# A nanobody against a MoaD/ThiS family protein

The target is a MoaD/ThiS family protein from a Candidatus Bathyarchaeota archaeon.

Target sequence: MVKKLERQSKVTVRVKLTGILKGISKKESVTLNFEKPVALKEVIFRLAEMFSSEFKSALIDSELKSPRPNALILLNGKEVGVLPRRLESEVRDGDEIVIIPVTHGG

Starting nanobody, numbered sequentially along the chain: QVQLVESGGGLVQAGGSLRLSCAASGSSFIFGAMGWYRQAPGKQRDFLAVILINGAPYYADSVKGRFTISRDNAKNTAYLQMNSLKVEDTAVYYCAARTGRGAGRPYWGQGTQVTVSS

Backbone model:
Amino acid sequence: MVKKLERQSKVTVRVKLTGILKGISKKESVTLNFEKPVALKEVIFRLAEMFSSEFKSALIDSELKSPRPNALILLNGKEVGVLPRRLESEVRDGDEIVIIPVTHGG
Amino acid sequence: QVQLVESGGGLVQAGGSLRLSCAASGSSFIFGAMGWYRQAPGKQRDFLAVILINGAPYYADSVKGRFTISRDNAKNTAYLQMNSLKVEDTAVYYCAARTGRGAGRPYWGQGTQVTVSS
Repeated sequence: MVKKLERQSKVTVRVKLTGILKGISKKESVTLNFEKPVALKEVIFRLAEMFSSEFKSALIDSELKSPRPNALILLNGKEVGVLPRRLESEVRDGDEIVIIPVTHGG
Repeated sequence: QVQLVESGGGLVQAGGSLRLSCAASGSSFIFGAMGWYRQAPGKQRDFLAVILINGAPYYADSVKGRFTISRDNAKNTAYLQMNSLKVEDTAVYYCAARTGRGAGRPYWGQGTQVTVSS
């Protein structure tokens, strides 16, 4: 068997930041790279570690360990709540994620 | 019980306009986010627009420039003004609203039919 380095497929994902997340990070979008397809939740948690603790707290509810209380998340224009696998949805190369922080109602 | 009631749907000719309303009943609290979705026969439910409690909106690219979302917090009501309607906009339109934190799903309305004829 010939031994050689195979070019690993990479997943490149663009994440658009809006509202308070855009303000805290001072970025409108970020690009994330993975060595293989990953769940949407993994992308979000990776993103949560890229900036300040303020960013992480705005994105992730610490008690529930989830972005769902704090943000609407769109994967290629579809909101996570209407996806069959929700946060477990597979993210593929070229996907776009939009994160819209929400405020709590009463 | 909290219920979302959509209204304003109906039959309209292409190029026309409709205004949808989504009113909460059985609730005195203000939703953190209210949004509109639609589902055409045989298709998945698509996101259209969301409006946050502070009035900030976000739109899907497919409707940006033609649709306008707004809300009246005193009435706990969201609106979707739909202009320049196309036959492809024919669908059942659903309102969704999120109250706040938790793993619970958003509240959904039962839908209102919009039919755009040529």

All structures and outcomes here are computed predictions, not experimental measurements.

## 1. Ile30 to Thr and Arg101 to Leu

In the starting design, the first incumbent, Ile30 in CDR1 makes no lasting target contact, and Arg101 in CDR3 grazes target Pro69. Changing them to Thr and Leu is predicted to be neutral, so the incumbent stays. Thr30 remains unengaged, while Leu101 brushes target His104. Neither side chain seems buried enough to matter.

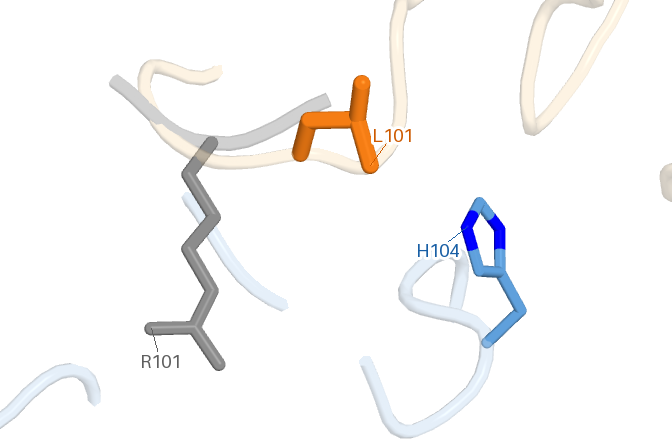
Arg101 to Leu near target His104, with the old binder laid onto the new pose (old side chain gray, new orange, target residues blue). Dashes in these pictures mark polar contacts in a single prediction; some don't hold up in repeat predictions, and the text doesn't count them.

## 2. Thr99 to Tyr and Arg101 to Ala

This mutant enlarges CDR3's Thr99, which has no regular partner, and trims Arg101 beside target Pro69. Predicted binding is essentially unchanged, and neither mutation is kept. Tyr99 skims target residues 103 to 105. Ala101 meets target His104 and forms a backbone hydrogen bond with Pro69, gains that bring no evident advantage.

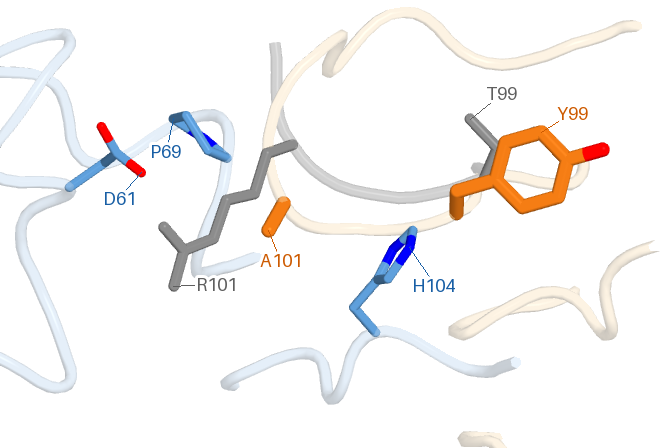
Thr99 to Tyr and Arg101 to Ala, with target Asp61, Pro69 and His104.

## 3. Thr99 to Ser and Arg101 to Tyr

Here the unengaged Thr99 shrinks, and an aromatic ring replaces Arg101 at the edge of target Pro69. The pair is predicted to be neutral and is set aside. Both new residues lightly touch target His104, and Tyr101 also reaches Gly106. Such glancing contacts probably bury little surface.

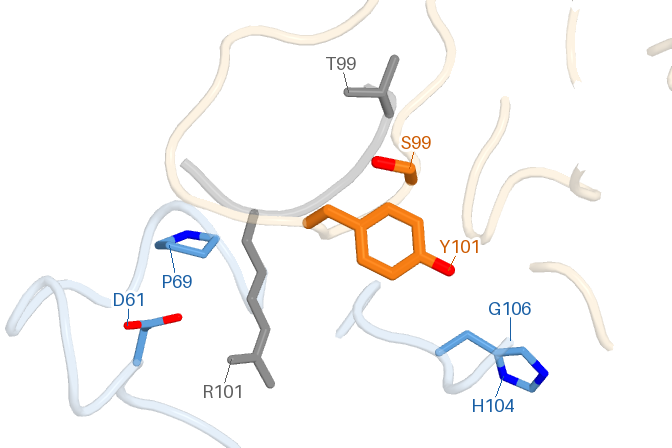
Thr99 to Ser and Arg101 to Tyr, with target Pro69, His104 and Gly106.

## 4. Arg101 to Ala and Gly102 to Ala

Both binder residues brush target Pro69, and Gly102 also grazes Leu64. With alanine at each, predicted binding holds level and the incumbent remains. Ala102 keeps the same faint contacts, and Ala101 skims target Pro69 and His104. The arginine's charge appears dispensable.

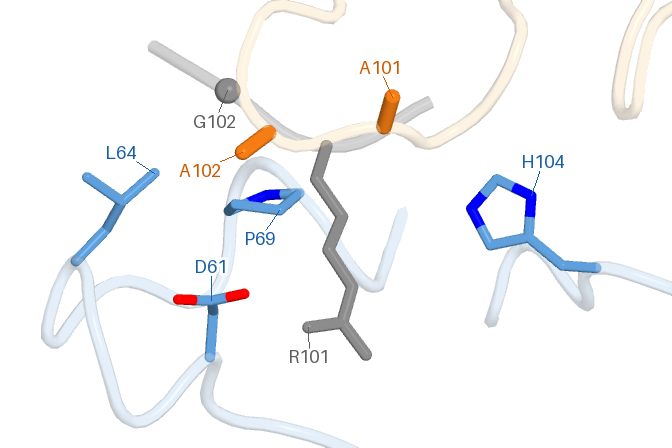
Arg101 to Ala and Gly102 to Ala, with target Leu64, Pro69 and His104.

## 5. Ile30 to His and Ala33 to Lys

In CDR1, Ile30 has no steady partner, whereas Ala33 rests against target Val102. The mutant is predicted to be strongly deleterious and is discarded. It has no reliably modelled pose. A long, charged lysine plausibly fits poorly where a methyl group met a hydrophobic surface, although His30 may contribute.

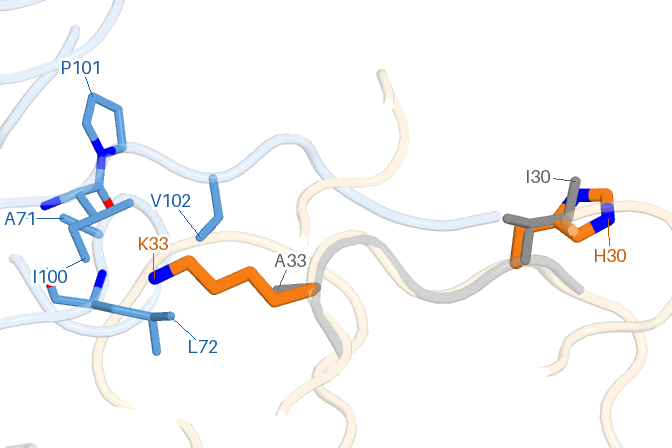
Ile30 to His and Ala33 to Lys, laid onto the earlier pose, with target Leu72, Ile100 and Val102.

## 6. Gly104 to Ala

The binder's Gly104, in CDR3, makes no consistent contact with the target. Adding a methyl group is predicted to be beneficial, and this mutant becomes the incumbent. Ala104 lightly touches target Arg68 and Pro69. Binder Thr99 gains a backbone hydrogen bond to target His104, while binder Leu52 leaves target Val102. Alanine restricts the backbone more than glycine does, so it may steady the loop in a useful shape.

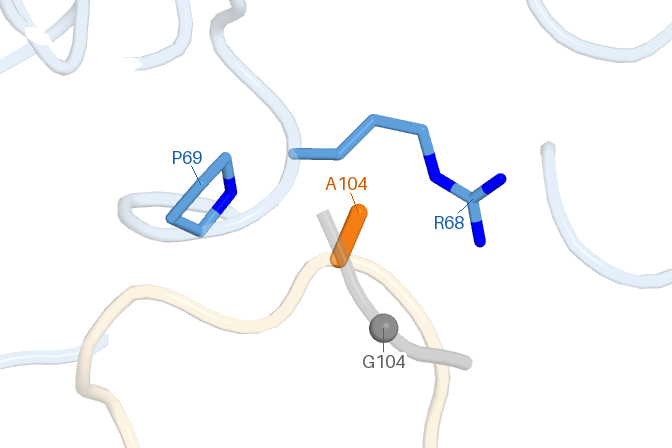
Gly104 to Ala near target Arg68 and Pro69, with the old binder laid onto the new pose.

## 7. Gly32 to Ser and Tyr58 to Leu

Gly32 in CDR1 skims target Val102 and His104, and Tyr58 in CDR2 lies against target Thr18 and Ile100. Predicted binding is far weaker after these mutations, and both are dropped. No dependable pose emerges. Leucine may fail to cover the surface beneath the broad tyrosine ring, but its effect cannot be separated from that of Ser32.

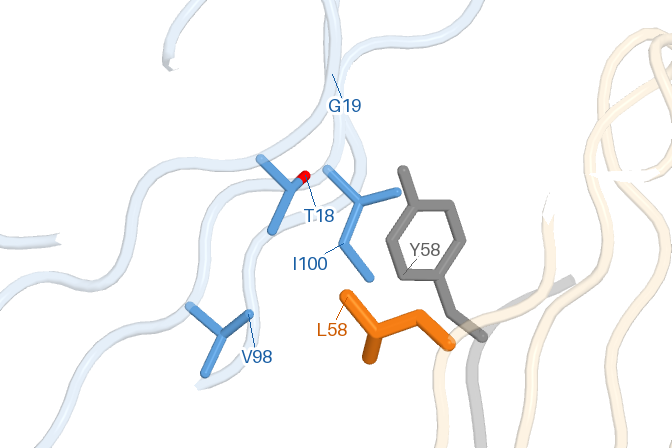
Tyr58 to Leu, with target Thr18, Gly19, Val98 and Ile100.

## 8. Gly32 to Asp and Ala103 to Val

Binder Gly32 sits loosely by target Val102 and His104, while CDR3's Ala103 grazes target Pro69. Together the mutations give stronger predicted binding, and both are carried forward. Asp32 settles against target Thr103, and Val103 still only brushes Pro69. Binder Arg98 escapes the like charge of target Arg68 but loses a salt bridge to Glu79, and Thr99's hydrogen bond also goes. Added packing and reduced repulsion may outweigh those losses, though neither mutation can claim the gain alone.

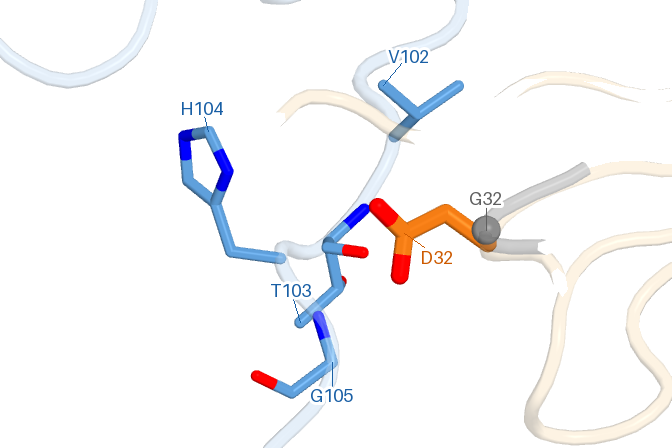
Gly32 to Asp, with target Val102, Thr103, His104 and Gly105.

## 9. Arg98 to Tyr and Arg105 to Gly

In CDR3, Arg98 hydrogen-bonds to the backbone of target Arg68 and leans on Leu72, while Arg105 has no stable contact. Replacing both is predicted to be highly deleterious, so the incumbent stands. Tyr98 retains the Leu72 contact, and Gly105 grazes Arg68. In the framework, Tyr37 loses its hydrogen bond to target Glu79, and both Tyr37 and Arg45 leave target Val82. The loss of Arg98's polar tip, or a loop loosened by glycine, could be responsible.

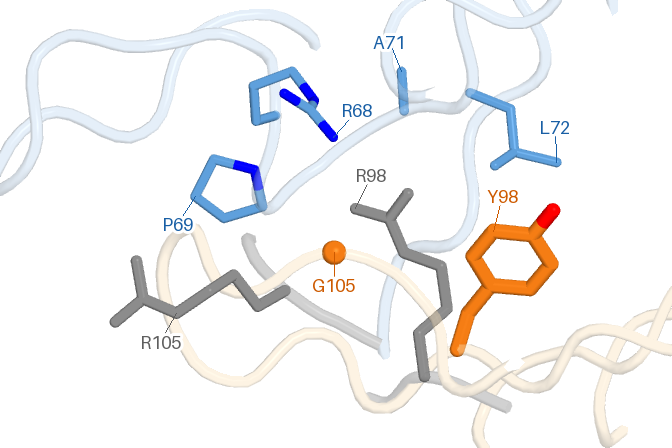
Arg98 to Tyr and Arg105 to Gly, with target Arg68, Pro69 and Leu72.

## 10. Gly100 to Ser and Arg101 to Gln

Binder Gly100 lightly touches target Pro69, and Arg101 now brushes target His104. Predicted binding is weaker for this mutant, which is not retained. Ser100 presses against His104, while Gln101 has no persistent contact. Since earlier replacements of Arg101 are tolerated, lost glycine flexibility is the likelier cause.

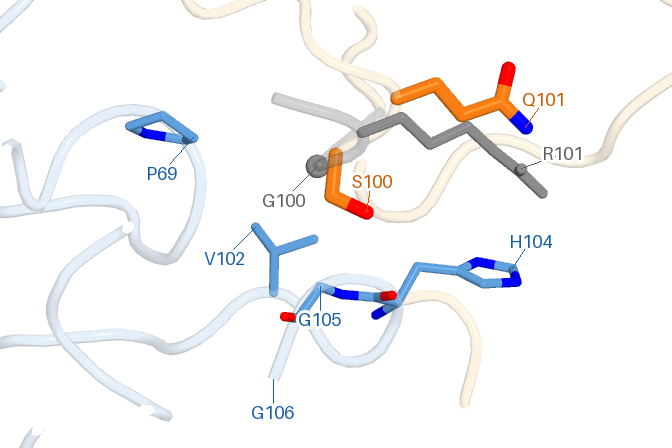
Gly100 to Ser and Arg101 to Gln, with target Pro69, Val102 and His104.

## 11. Ala33 to Pro

Ala33 holds its methyl group against target Val102. Proline here is predicted to be strongly deleterious, and alanine stays. Pro33 touches target Leu72 as well as Val102, so the contacts do not explain the loss. Its rigid ring and missing amide hydrogen may disturb the end of CDR1.

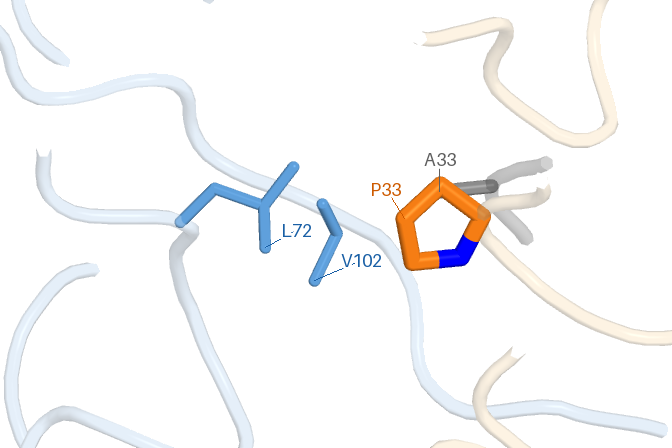
Ala33 to Pro, with target Leu72 and Val102.

## 12. Arg101 to Gln and Gly102 to Asp

Binder Arg101 grazes target His104, and Gly102 skims target Asp61, Leu64 and Pro69. The pair is predicted to be beneficial and joins the incumbent. Gln101 rests against His104, while Asp102 only brushes Pro69. Binder Val103 now nestles against Pro69 and forms a backbone-to-backbone hydrogen bond with it. Binder Arg98 trades its bond to target Arg68 for the Glu79 salt bridge, and framework Asp46 loses its bridge to target Lys78.

The benefit may come from a reseated CDR3. Gln101 also occurs in mutant 10, so its value cannot be judged apart from its neighbors.

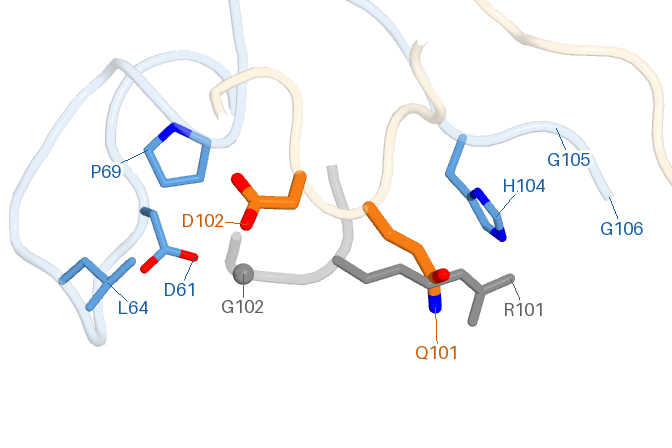
Arg101 to Gln and Gly102 to Asp, with target Asp61, Leu64, Pro69 and His104.

## 13. Leu52 to Tyr

Leu52 in CDR2 makes a hydrophobic contact with target Ile100. With tyrosine, predicted binding is much weaker, and the mutation is rejected. Tyr52 contacts Ile100 and Pro101 of the target, hydrogen-bonding to the latter's backbone. However, binder Tyr37 leaves target Val82, and binder Val103 loses its bond to target Pro69. The larger ring seems to win local contacts at the expense of the overall fit.

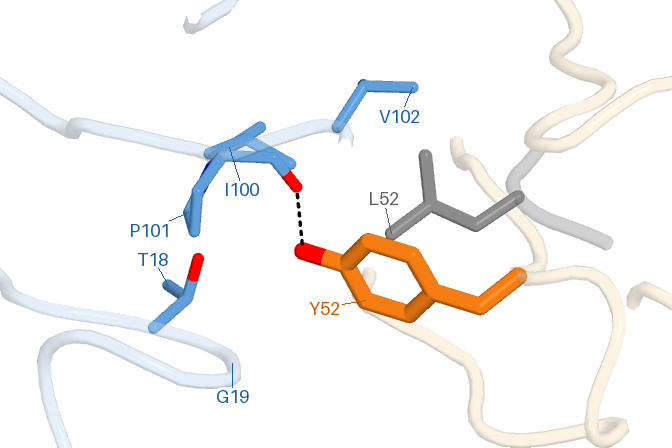
Leu52 to Tyr, with target Ile100, Pro101 and Val102.

## 14. Leu52 to Trp

The same leucine, lying against target Ile100, now becomes tryptophan. This is predicted to be severely deleterious, leaving the incumbent in place. Trp52 still meets Ile100, but the pose moves. Binder Asp32 parts from target His104 and Gly105, and Tyr37 from target Val82. The indole probably needs more room than the interface allows.

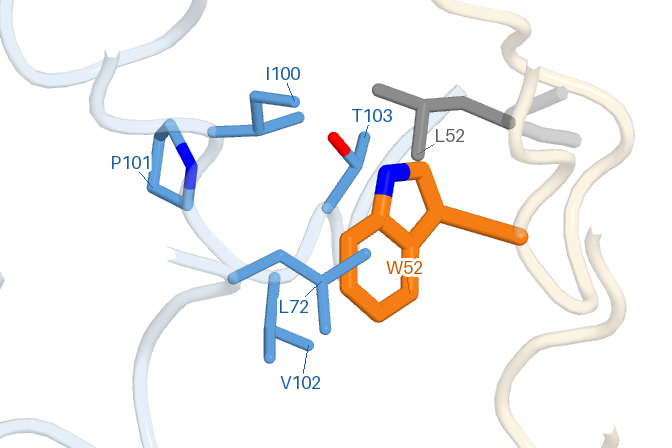
Leu52 to Trp, with target Leu72, Ile100 and Val102.

## 15. Asp32 to His and Leu52 to Met

Binder Asp32 lies against target His104 and hydrogen-bonds to the Gly105 backbone, while Leu52 contacts target Ile100. Far weaker predicted binding follows, and neither mutation is adopted. His32 merely grazes target Val102, and Met52 moves onto that same residue. Binder Tyr37, Phe47 and Gln101 also lose contacts. Either the missing hydrogen bond or the altered hydrophobic fit could account for the decline.

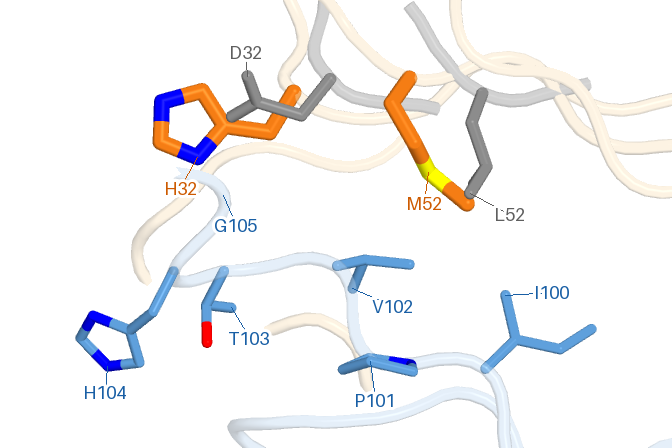
Asp32 to His and Leu52 to Met, with target Ile100, Val102, His104 and Gly105.

## 16. Gly100 to Val

Binder Gly100 is in light contact with target Pro69, Val102, Thr103 and His104. Valine is predicted to be strongly deleterious and is not kept. The binder shifts, Val100 brushes only Thr103, and binder Asp32 and Tyr37 lose their hydrogen bonds to the target. Together with mutant 10, this suggests that the loop needs glycine's small size or backbone freedom here.

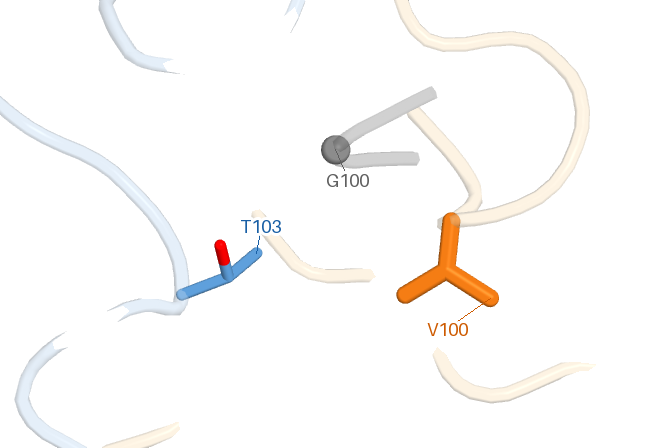
Gly100 to Val near target Thr103, with the old binder laid onto the new pose.

## What the target asks of a binder

The best design is mutant 12, with far stronger predicted binding than the start. It carries Gly32 to Asp, Arg101 to Gln, Gly102 to Asp, Ala103 to Val and Gly104 to Ala, and its interface is confidently modelled.

Final sequence: QVQLVESGGGLVQAGGSLRLSCAASGSSFIFDAMGWYRQAPGKQRDFLAVILINGAPYYADSVKGRFTISRDNAKNTAYLQMNSLKVEDTAVYYCAARTGQDVARPYWGQGTQVTVSS

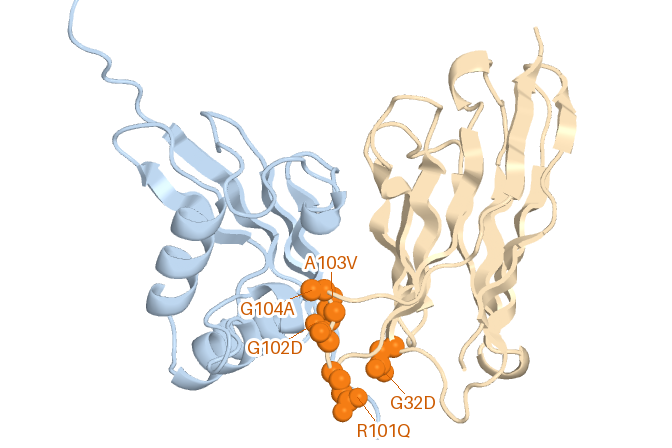
The final complex, with the target pale blue, the binder pale orange and side chains that differ from the start as orange spheres.

The predictions favor closely fitted nonpolar groups over the target's hydrophobic strands and adjoining loop. Binder Ala33, Phe47, Val50 and Leu52 meet target Val102, Leu74, Leu72 and Ile100, respectively, and the aromatic Tyr58 covers target Thr18 and Ile100. Target Glu79 takes a hydrogen bond from binder Tyr37 and a salt bridge from Arg98.

Around this core, the favored binder has compact hydrophobic residues at 103 and 104, whose backbones pair with target Pro69 and Arg68. Its polar Asp32 and Gln101 lie against target His104. Among the retained mutations, only Ala104 is tested alone.

The predictions argue against large aromatics at binder position 52, proline at 33 and a side chain at 100. Less directly, paired mutations warn against lysine at 33 and against replacing Tyr58 or Arg98. They favor preserving the core while adjusting the loop residues around it.